# Changing a minibinder against a TetR family regulator

The surface this binder covers is mostly helical, a stretch of leucine, alanine and other nonpolar side chains interspersed with arginines and glutamines. It belongs to a TetR family transcriptional regulator from Sphingomonadaceae.

The target sequence: MLDLAAAMFAKDGYHGTSIRGLAERAGINAASLYHYFPSKQAALFEVCLAGAEQSAIRIERVMATHGAMPTRLSAILEGHVQDLEVYSDYRHVYFEQRSNLSPEQLALIDAVSRRVRSELVALFEQGAAAGELHPDLTPRQATLTFVATLRALTQFYVEGPPRDYASIADGLTRVMLRGLSSCIG

The starting design, a helical minibinder of 93 residues: GEEEEERERRDRELAKELEEIEREIDEMLERKDITPEEVKNIYRRILRILNSANSLDLVIRVIDAFLKLFEVIEKLPEDQREEVYEYMLDTNM

This is the structural model for those sequences.
């Protein structure tokens, strides 16, 4: 049900999607849809939250492994690209339809994003202590740059024609590692 | 096709906007009177281009501009640097 809602919001937008239309696509009546979503607005929130949580799960899994900072960054980028095949509709909906969420709902989703950024700051703090971070960058600067790269990859996948995204991600990974890592090491 | 041509046209427009931003950053690197609001304005414009870019070359240039902006931020007094970084670390536009 959630995947179908994400696909419809991604295709038709929030205002262009109706509960009746969603129920029709799911092959159930509107009253039965209430067991999944109490409203269209609630469905939008669940799609957006699920997208944010999936992103957090990927990064938290990588952070739970042992490894040097550059290896972890590569794993996060590679996993992000792999996840886009499944979760691109969820991410697209968040970026395009978030203005239709309440301030309270946005705050809950923002809390997930802040958790992810704290994990990345910690990663870059550990890298700096190990001499793995480029000496001209602080952990906060590295975090901001890396998040921008993940966002760009998402936009390429969602908005662009079919491409060799593995090649694009590999190219961005090499540029990021050169820019963020100590190149002496 | 027509969609590909539109994306290419949009990227050319974004590249021109990025060239202006790159010049503004270079000018800010030479000034001593930079304000946090000027830096935040540049940051928002960089993010907008990043979120719309359709080519790897453009994204790499955006990241380079981002790295240059950090040099500008580091010229600010400490309290203003913290203000700008806190703004940037918040999930925003």
């Amino acid at each position: 049900m959630l995947d179908l809602a994400a696909a419809m919001f991604a295709k038709d937008g929030y205002h262009g999607t109706s509960i009746r239309g969603l129920a029709e696509r799911a092959g159930i009546n509107a009253a039965s849809l209430y067991h999944y979503f109490p409203s269209k607005q609630a469905a939008l929130f669940e799609v957006c939250l699920a997208g944010a949580e999936q992103s957090a799960i990927r990064i938290e899994r990588v952070m739970a492994t042992h490894g040097a900072m550059p290896t972890r960054l590569s794993a996060i980028l590679e996993g992000h690209v792999q996840d886009l095949e499944v979760y691109s509709d969820y991410r697209h909906v968040y970026f395009e339809q978030r203005s239709n969420l309440s301030p309270e709902q946005l705050a809950l989703i923002d809390a997930v994003s802040r958790r992810v950024r704290s994990e990345l700051v910690a990663l870059f703090e550990q890298g700096a202590a190990a001499g793995e971070l480029h000496p001209d960058l602080t952990p906060r600067q590295a975090t901001l740059t890396f998040v921008a790269t993940l966002r760009a990859l998402t936009q390429f996948y969602v908005e662009g024609p079919p491409r060799d995204y593995a090649s694009i991600a590999d190219g961005l990974t090499r540029v990021m590692l050169r820019g963020l890592s100590s190149c002496i090491g | 096709g027509e969609e590909e041509e539109e994306r290419e046209r949009r990227d050319r427009e974004l590249a021109k906007e990025l060239e202006e931003i790159e010049r503004e950053i270079d000018e800010m690197l030479e000034r001593k009177d930079i304000t946090p609001e000027e830096v935040k304005n540049i940051y928002r414009r960089i993010l907008r281009i990043l979120n719309s870019a359709n080519s790897l070359d453009l994204v790499i240039r955006v990241i380079d501009a981002f790295l240059k902006l950090f040099e500008v931020i580091e010229k600010l007094p400490e309290d203003q640097r913290e203000e700008v970084y806190e703004y940037m670390l918040d999930t925003n536009m």

Nobody has measured binding here; every structure and outcome comes from a prediction model.

## M88I

Met88, on the binder's fourth helix, rests against the target's Leu144. Can isoleucine take its place?

The calculation strongly disfavors the change and finds no reliable placement for the binder. Isoleucine is also nonpolar, but its shorter, branched shape may not fit where flexible methionine does.

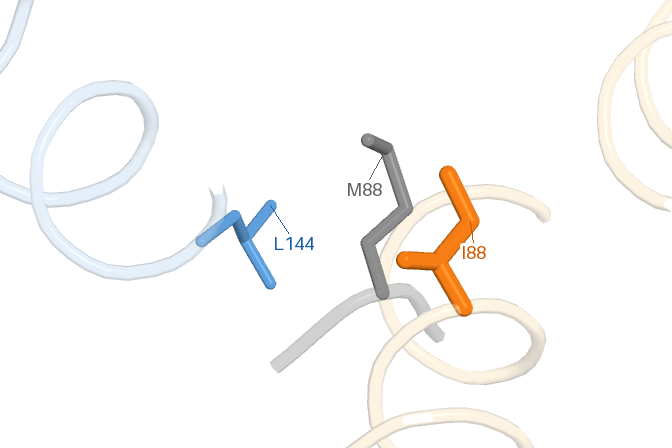
M88I beside the target's Leu144, with the old side chain in gray, the new one in orange and the target in blue. These views use one predicted model apiece and draw its polar contacts as dashes; the description keeps to bonds found in a majority of the models.

## M88K

What if the binder's Met88 gives way to lysine, another long, unbranched residue, beside the target's Leu144?

This is predicted to be very harmful, leaving the complex uncertain. Putting a charge against leucine is probably costly, and Met88 stays.

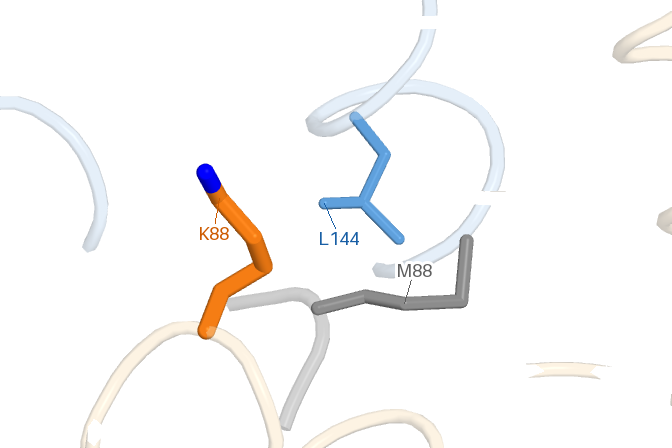
M88K near the target's Leu144, with the variant overlaid on the earlier pose.

## E82I

The binder's Glu82, also on the fourth helix, forms a salt bridge with the target's Arg140. How does isoleucine fare there?

It is disfavored, and the binder's position becomes unclear. The likely reason is that a hydrocarbon offers arginine no opposite charge.

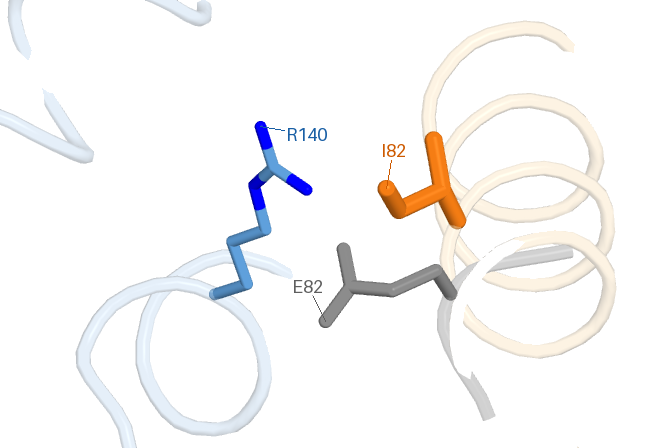
E82I next to the target's Arg140.

## F66N

Phe66, on the binder's third helix, lies against the target's Leu144 and Thr145. What happens with a smaller, polar asparagine?

The change is predicted to be harmless, with no clear gain. Asn66 only grazes Thr145, but the binder's Asp90 gains a salt bridge to the target's Arg117, and its Asn92 a hydrogen bond to Arg151. These may offset the lost packing. The starting design remains the best design so far.

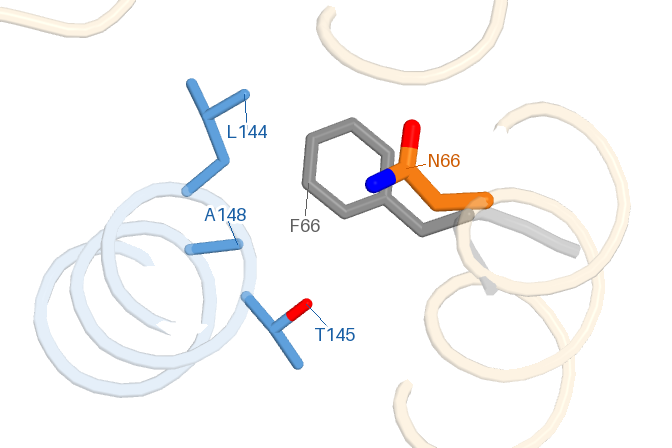
F66N with the target's Leu144, Thr145 and Ala148.

## Y85A

From the fourth helix, the binder's Tyr85 touches the target's Arg140, Gln141 and Leu144 and hydrogen bonds to Gln141. Will alanine do?

The swap is heavily disfavored, and no dependable complex emerges. A methyl group presumably replaces neither the ring's broad surface nor the hydrogen bond.

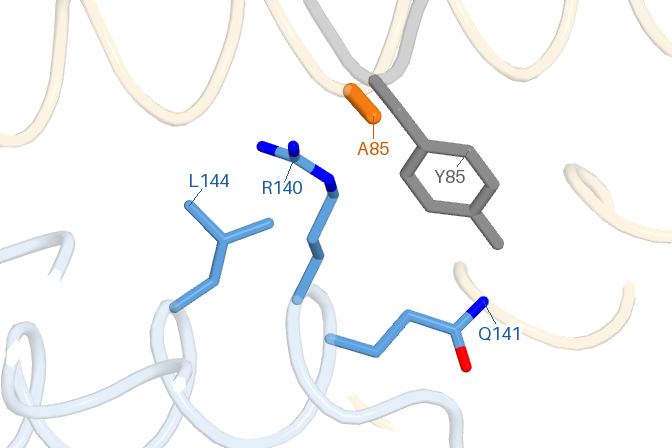
Y85A facing the target's Arg140, Gln141 and Leu144.

## R7Q, N51Y and E82W

The binder's Arg7, on the first helix, touches the target's Pro161. Its Asn51, on the second, meets the target's Arg151 and Gln155, while Glu82 pairs with Arg140. What do glutamine, tyrosine and tryptophan do in their respective places?

Together they are predicted to be very harmful, and the model cannot settle on an arrangement. The lost salt bridge may contribute, but the three effects cannot be separated.

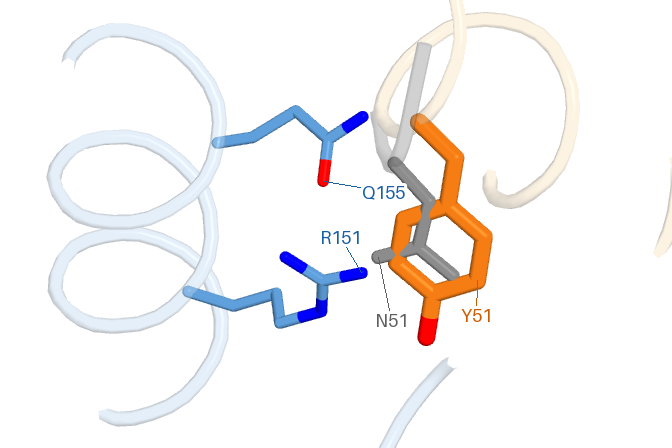
N51Y beside the target's Arg151 and Gln155.

## E82Q

Glutamine has nearly the shape of the binder's Glu82, without the charge. Can it partner the target's Arg140?

The calculation strongly disfavors it and gives no trustworthy pose. This suggests that the charge itself matters, though the contacts do not explain why glutamine is a larger setback than isoleucine.

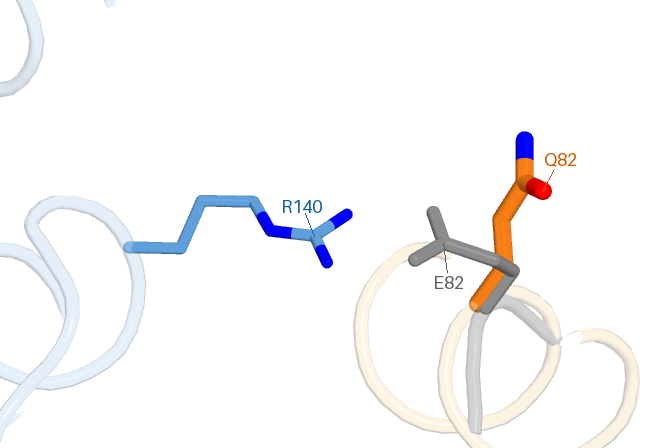
E82Q near the target's Arg140, with the variant superimposed on the earlier pose.

## E74S, E82S and Y85F

Glu74, on the binder's third helix, skims the target's Gln141. The binder's Glu82 pairs with Arg140, and its Tyr85 supplies packing and a hydrogen bond to Gln141. What if both glutamates become serine and the tyrosine becomes phenylalanine?

The combination is predicted to be very harmful, with no reliable interface. It removes both the charge facing Arg140 and the tyrosine hydroxyl, and either loss could matter.

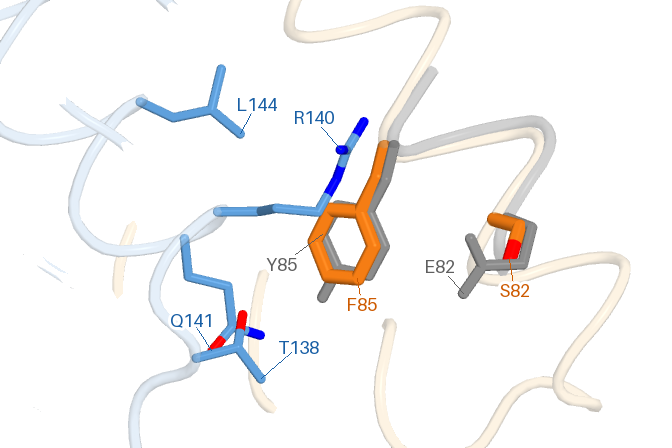
Y85F and E82S with the target's Thr138, Arg140, Gln141 and Leu144.

## R7S

The binder's Arg7 leans on the target's Pro161 but also sits near the like charge of Arg163. How does a small, neutral serine compare?

Serine is disfavored, and the docking becomes uncertain. The long side chain's contact with this target loop may be worth more than any relief from repulsion.

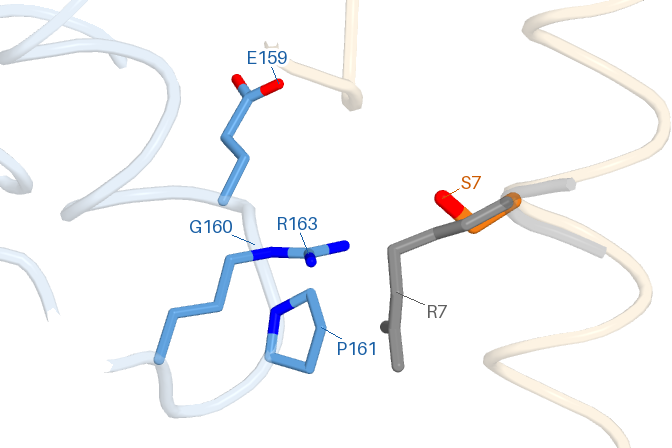
R7S beside the target's Glu159, Gly160, Pro161 and Arg163.

## N92F

Asn92, at the end of the binder's fourth helix, only brushes the target's Arg98 and Arg151. Does phenylalanine suit this spot?

The change is predicted to be harmful. The rigid ring may be hard to accommodate, though there is no dependable pose to show it.

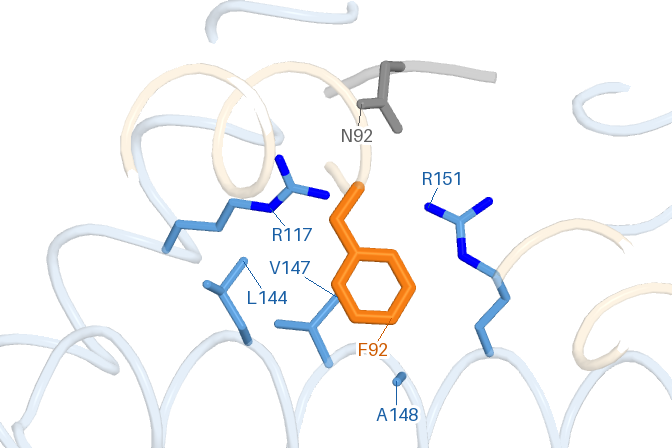
N92F overlaid on the earlier pose, among the target's Arg117, Leu144, Val147, Ala148 and Arg151.

## F66A

What if the binder's Phe66, which touches the target's Leu144 and Thr145, is trimmed to alanine?

Alanine is strongly disfavored by the calculation, which no longer places the binder with confidence. Losing the ring cannot be the whole reason, since asparagine is tolerated here, and the contacts leave the difference unexplained.

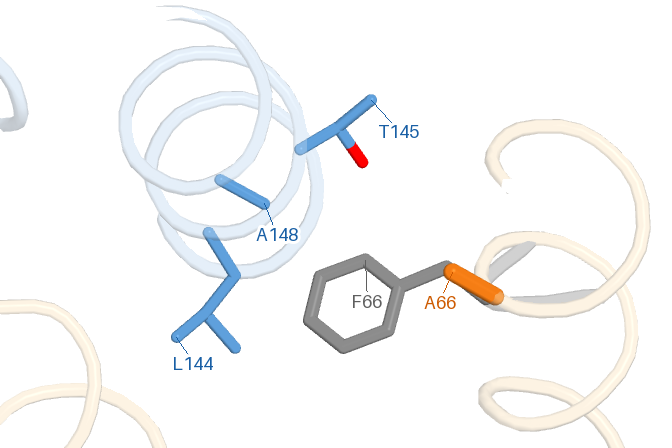
F66A with the target's Leu144, Thr145 and Ala148.

## E82D

The best design so far is still the original, with its Glu82 paired to the target's Arg140. What about aspartate, which is one carbon shorter?

This change is predicted to be helpful and is carried forward. Asp82 keeps the salt bridge, supporting the idea that this position needs a negative charge. The binder's Leu89 gains contact with the target's Thr143, while its Leu50 and Ile60 lose their packing against Ala152 and Val175, respectively. The shorter acid may seat the binder a little differently, but why that helps is unclear.

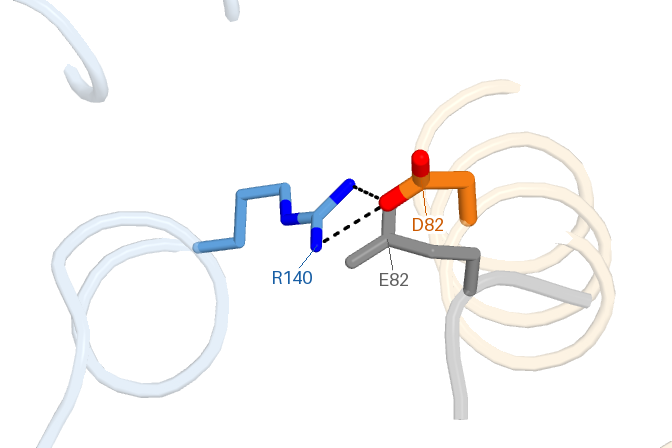
E82D next to the target's Arg140.

## N51D

In the design carrying Asp82, the binder's Asn51 has a hydrogen bond to the target's Arg151 and a backbone hydrogen bond to Gln155. What happens when its amide becomes an acid?

The calculation strongly favors aspartate, which joins the best design so far. Asp51 forms a salt bridge with Arg151 and rests against Gln155. On the binder's third helix, Leu56, Val59 and Ile63 gain contacts with the target's Gly171, Leu172 and Met176, respectively. Adding charge with almost no change in shape probably strengthens the pairing with arginine, and may help the neighboring helix settle.

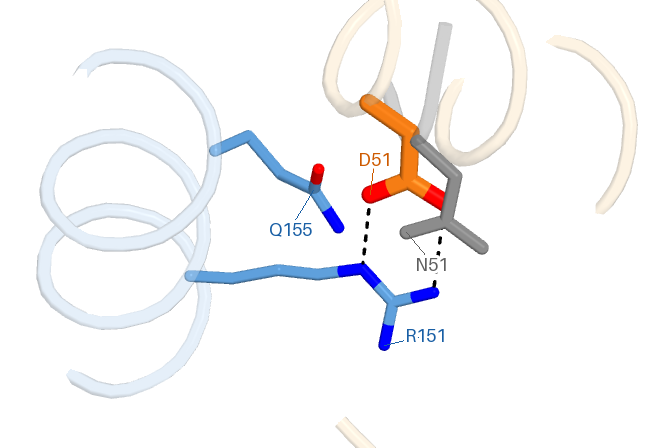
N51D beside the target's Arg151 and Gln155.

## F66L, E86D and N92L

The binder's Phe66 now lies against the target's Ala148, and its Glu86, on the fourth helix, just reaches Arg140. Its Asn92 has a hydrogen bond to the target's Ser113 and a backbone hydrogen bond to Arg151. How do leucines at 66 and 92 work with aspartate at 86?

The set is predicted to be helpful, and all three changes are kept. Leu92 nestles against the target's Leu144, Val147 and Ala148 while retaining the backbone bond. Leu66 only grazes Leu144 and Ala148, Asp86 skims the target's Arg117, and the binder's Leu89 loses a backbone hydrogen bond to that arginine.

The nonpolar packing of Leu92 is a plausible source of the gain, with leucine perhaps fitting where bulkier phenylalanine does not, but no variant tests it alone.

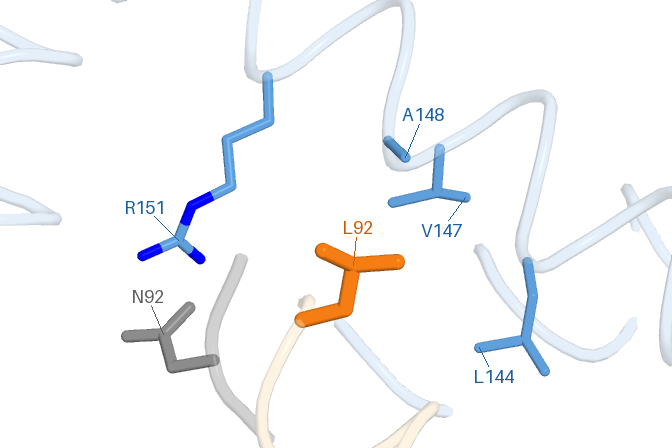
N92L among the target's Leu144, Val147, Ala148 and Arg151, with the old binder overlaid on the new pose.

## D51P, L67P and D82P

The binder's Asp51 and Asp82 pair with the target's Arg151 and Arg140, while its Leu67, on the third helix, lightly touches the target's Leu137 and Thr145. What if all three become proline?

The result is strongly disfavored and is not kept. Both salt bridges disappear: Pro51 still touches the target's Gln155, but Pro67 and Pro82 make no consistent contact. Elsewhere, the binder's Asn54, Ile60 and Ile63 gain contacts, while Arg7, Leu47 and Leu50 lose some. Proline tends to disrupt helices, so backbone strain may add to the cost of the lost charges, though no single change can be blamed.

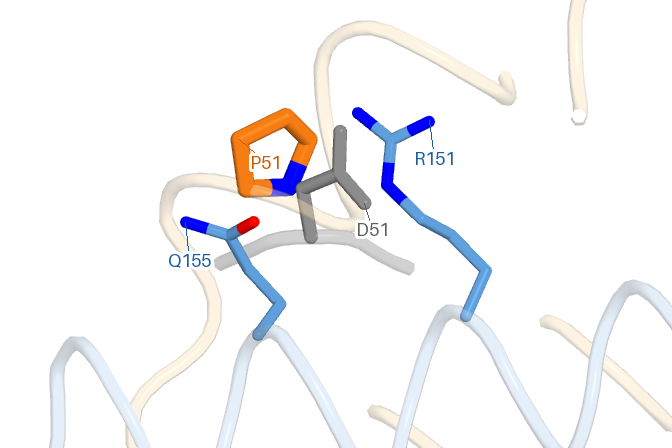
D51P beside the target's Arg151 and Gln155.

## What this target wants from a binder

The best design overall carries N51D, F66L, E82D, E86D and N92L. The calculation strongly favors it over the start and predicts its interface with confidence.

Its sequence: GEEEEERERRDRELAKELEEIEREIDEMLERKDITPEEVKNIYRRILRILDSANSLDLVIRVIDALLKLFEVIEKLPEDQRDEVYDYMLDTLM

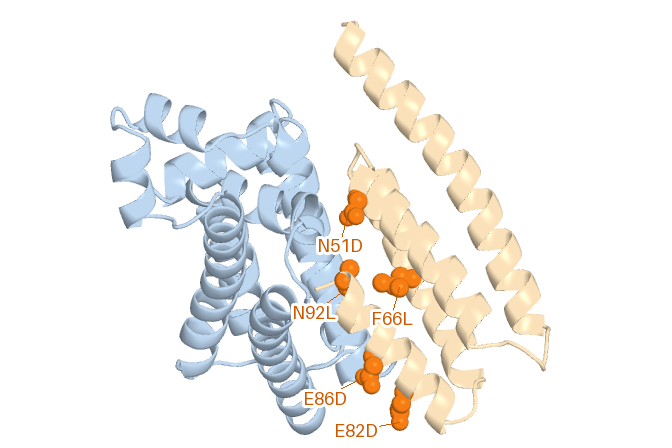
The final complex, with the target in pale blue, the binder in pale orange and the side chains that differ from the start as orange spheres.

The predictions favor acids facing the target's arginines. The clearest cases are aspartate at binder position 51, opposite Arg151, and at 82, opposite Arg140, each supported by a single change. The binder's Asp90 also pairs with Arg114 and Arg117, though no trial tests it.

They also favor well-fitted nonpolar side chains around the target's Leu144. The binder supplies Tyr85, which adds a hydrogen bond to Gln141, and flexible Met88, along with Phe70, Leu89 and Leu92. The binder's Leu50, Leu56, Val59, Ile60 and Ile63, none of them varied here, extend the modelled packing over the target's Ala148, Ala152, Phe156, Leu172, Val175 and Met176.

On the binder, the predictions argue against a neutral residue at 82, isoleucine or lysine at 88, alanine at 66 or 85, serine at 7, phenylalanine at 92, and a set of prolines in the interface helices. Matching shape appears to matter alongside matching charge, since even trading one nonpolar residue for another can be strongly disfavored.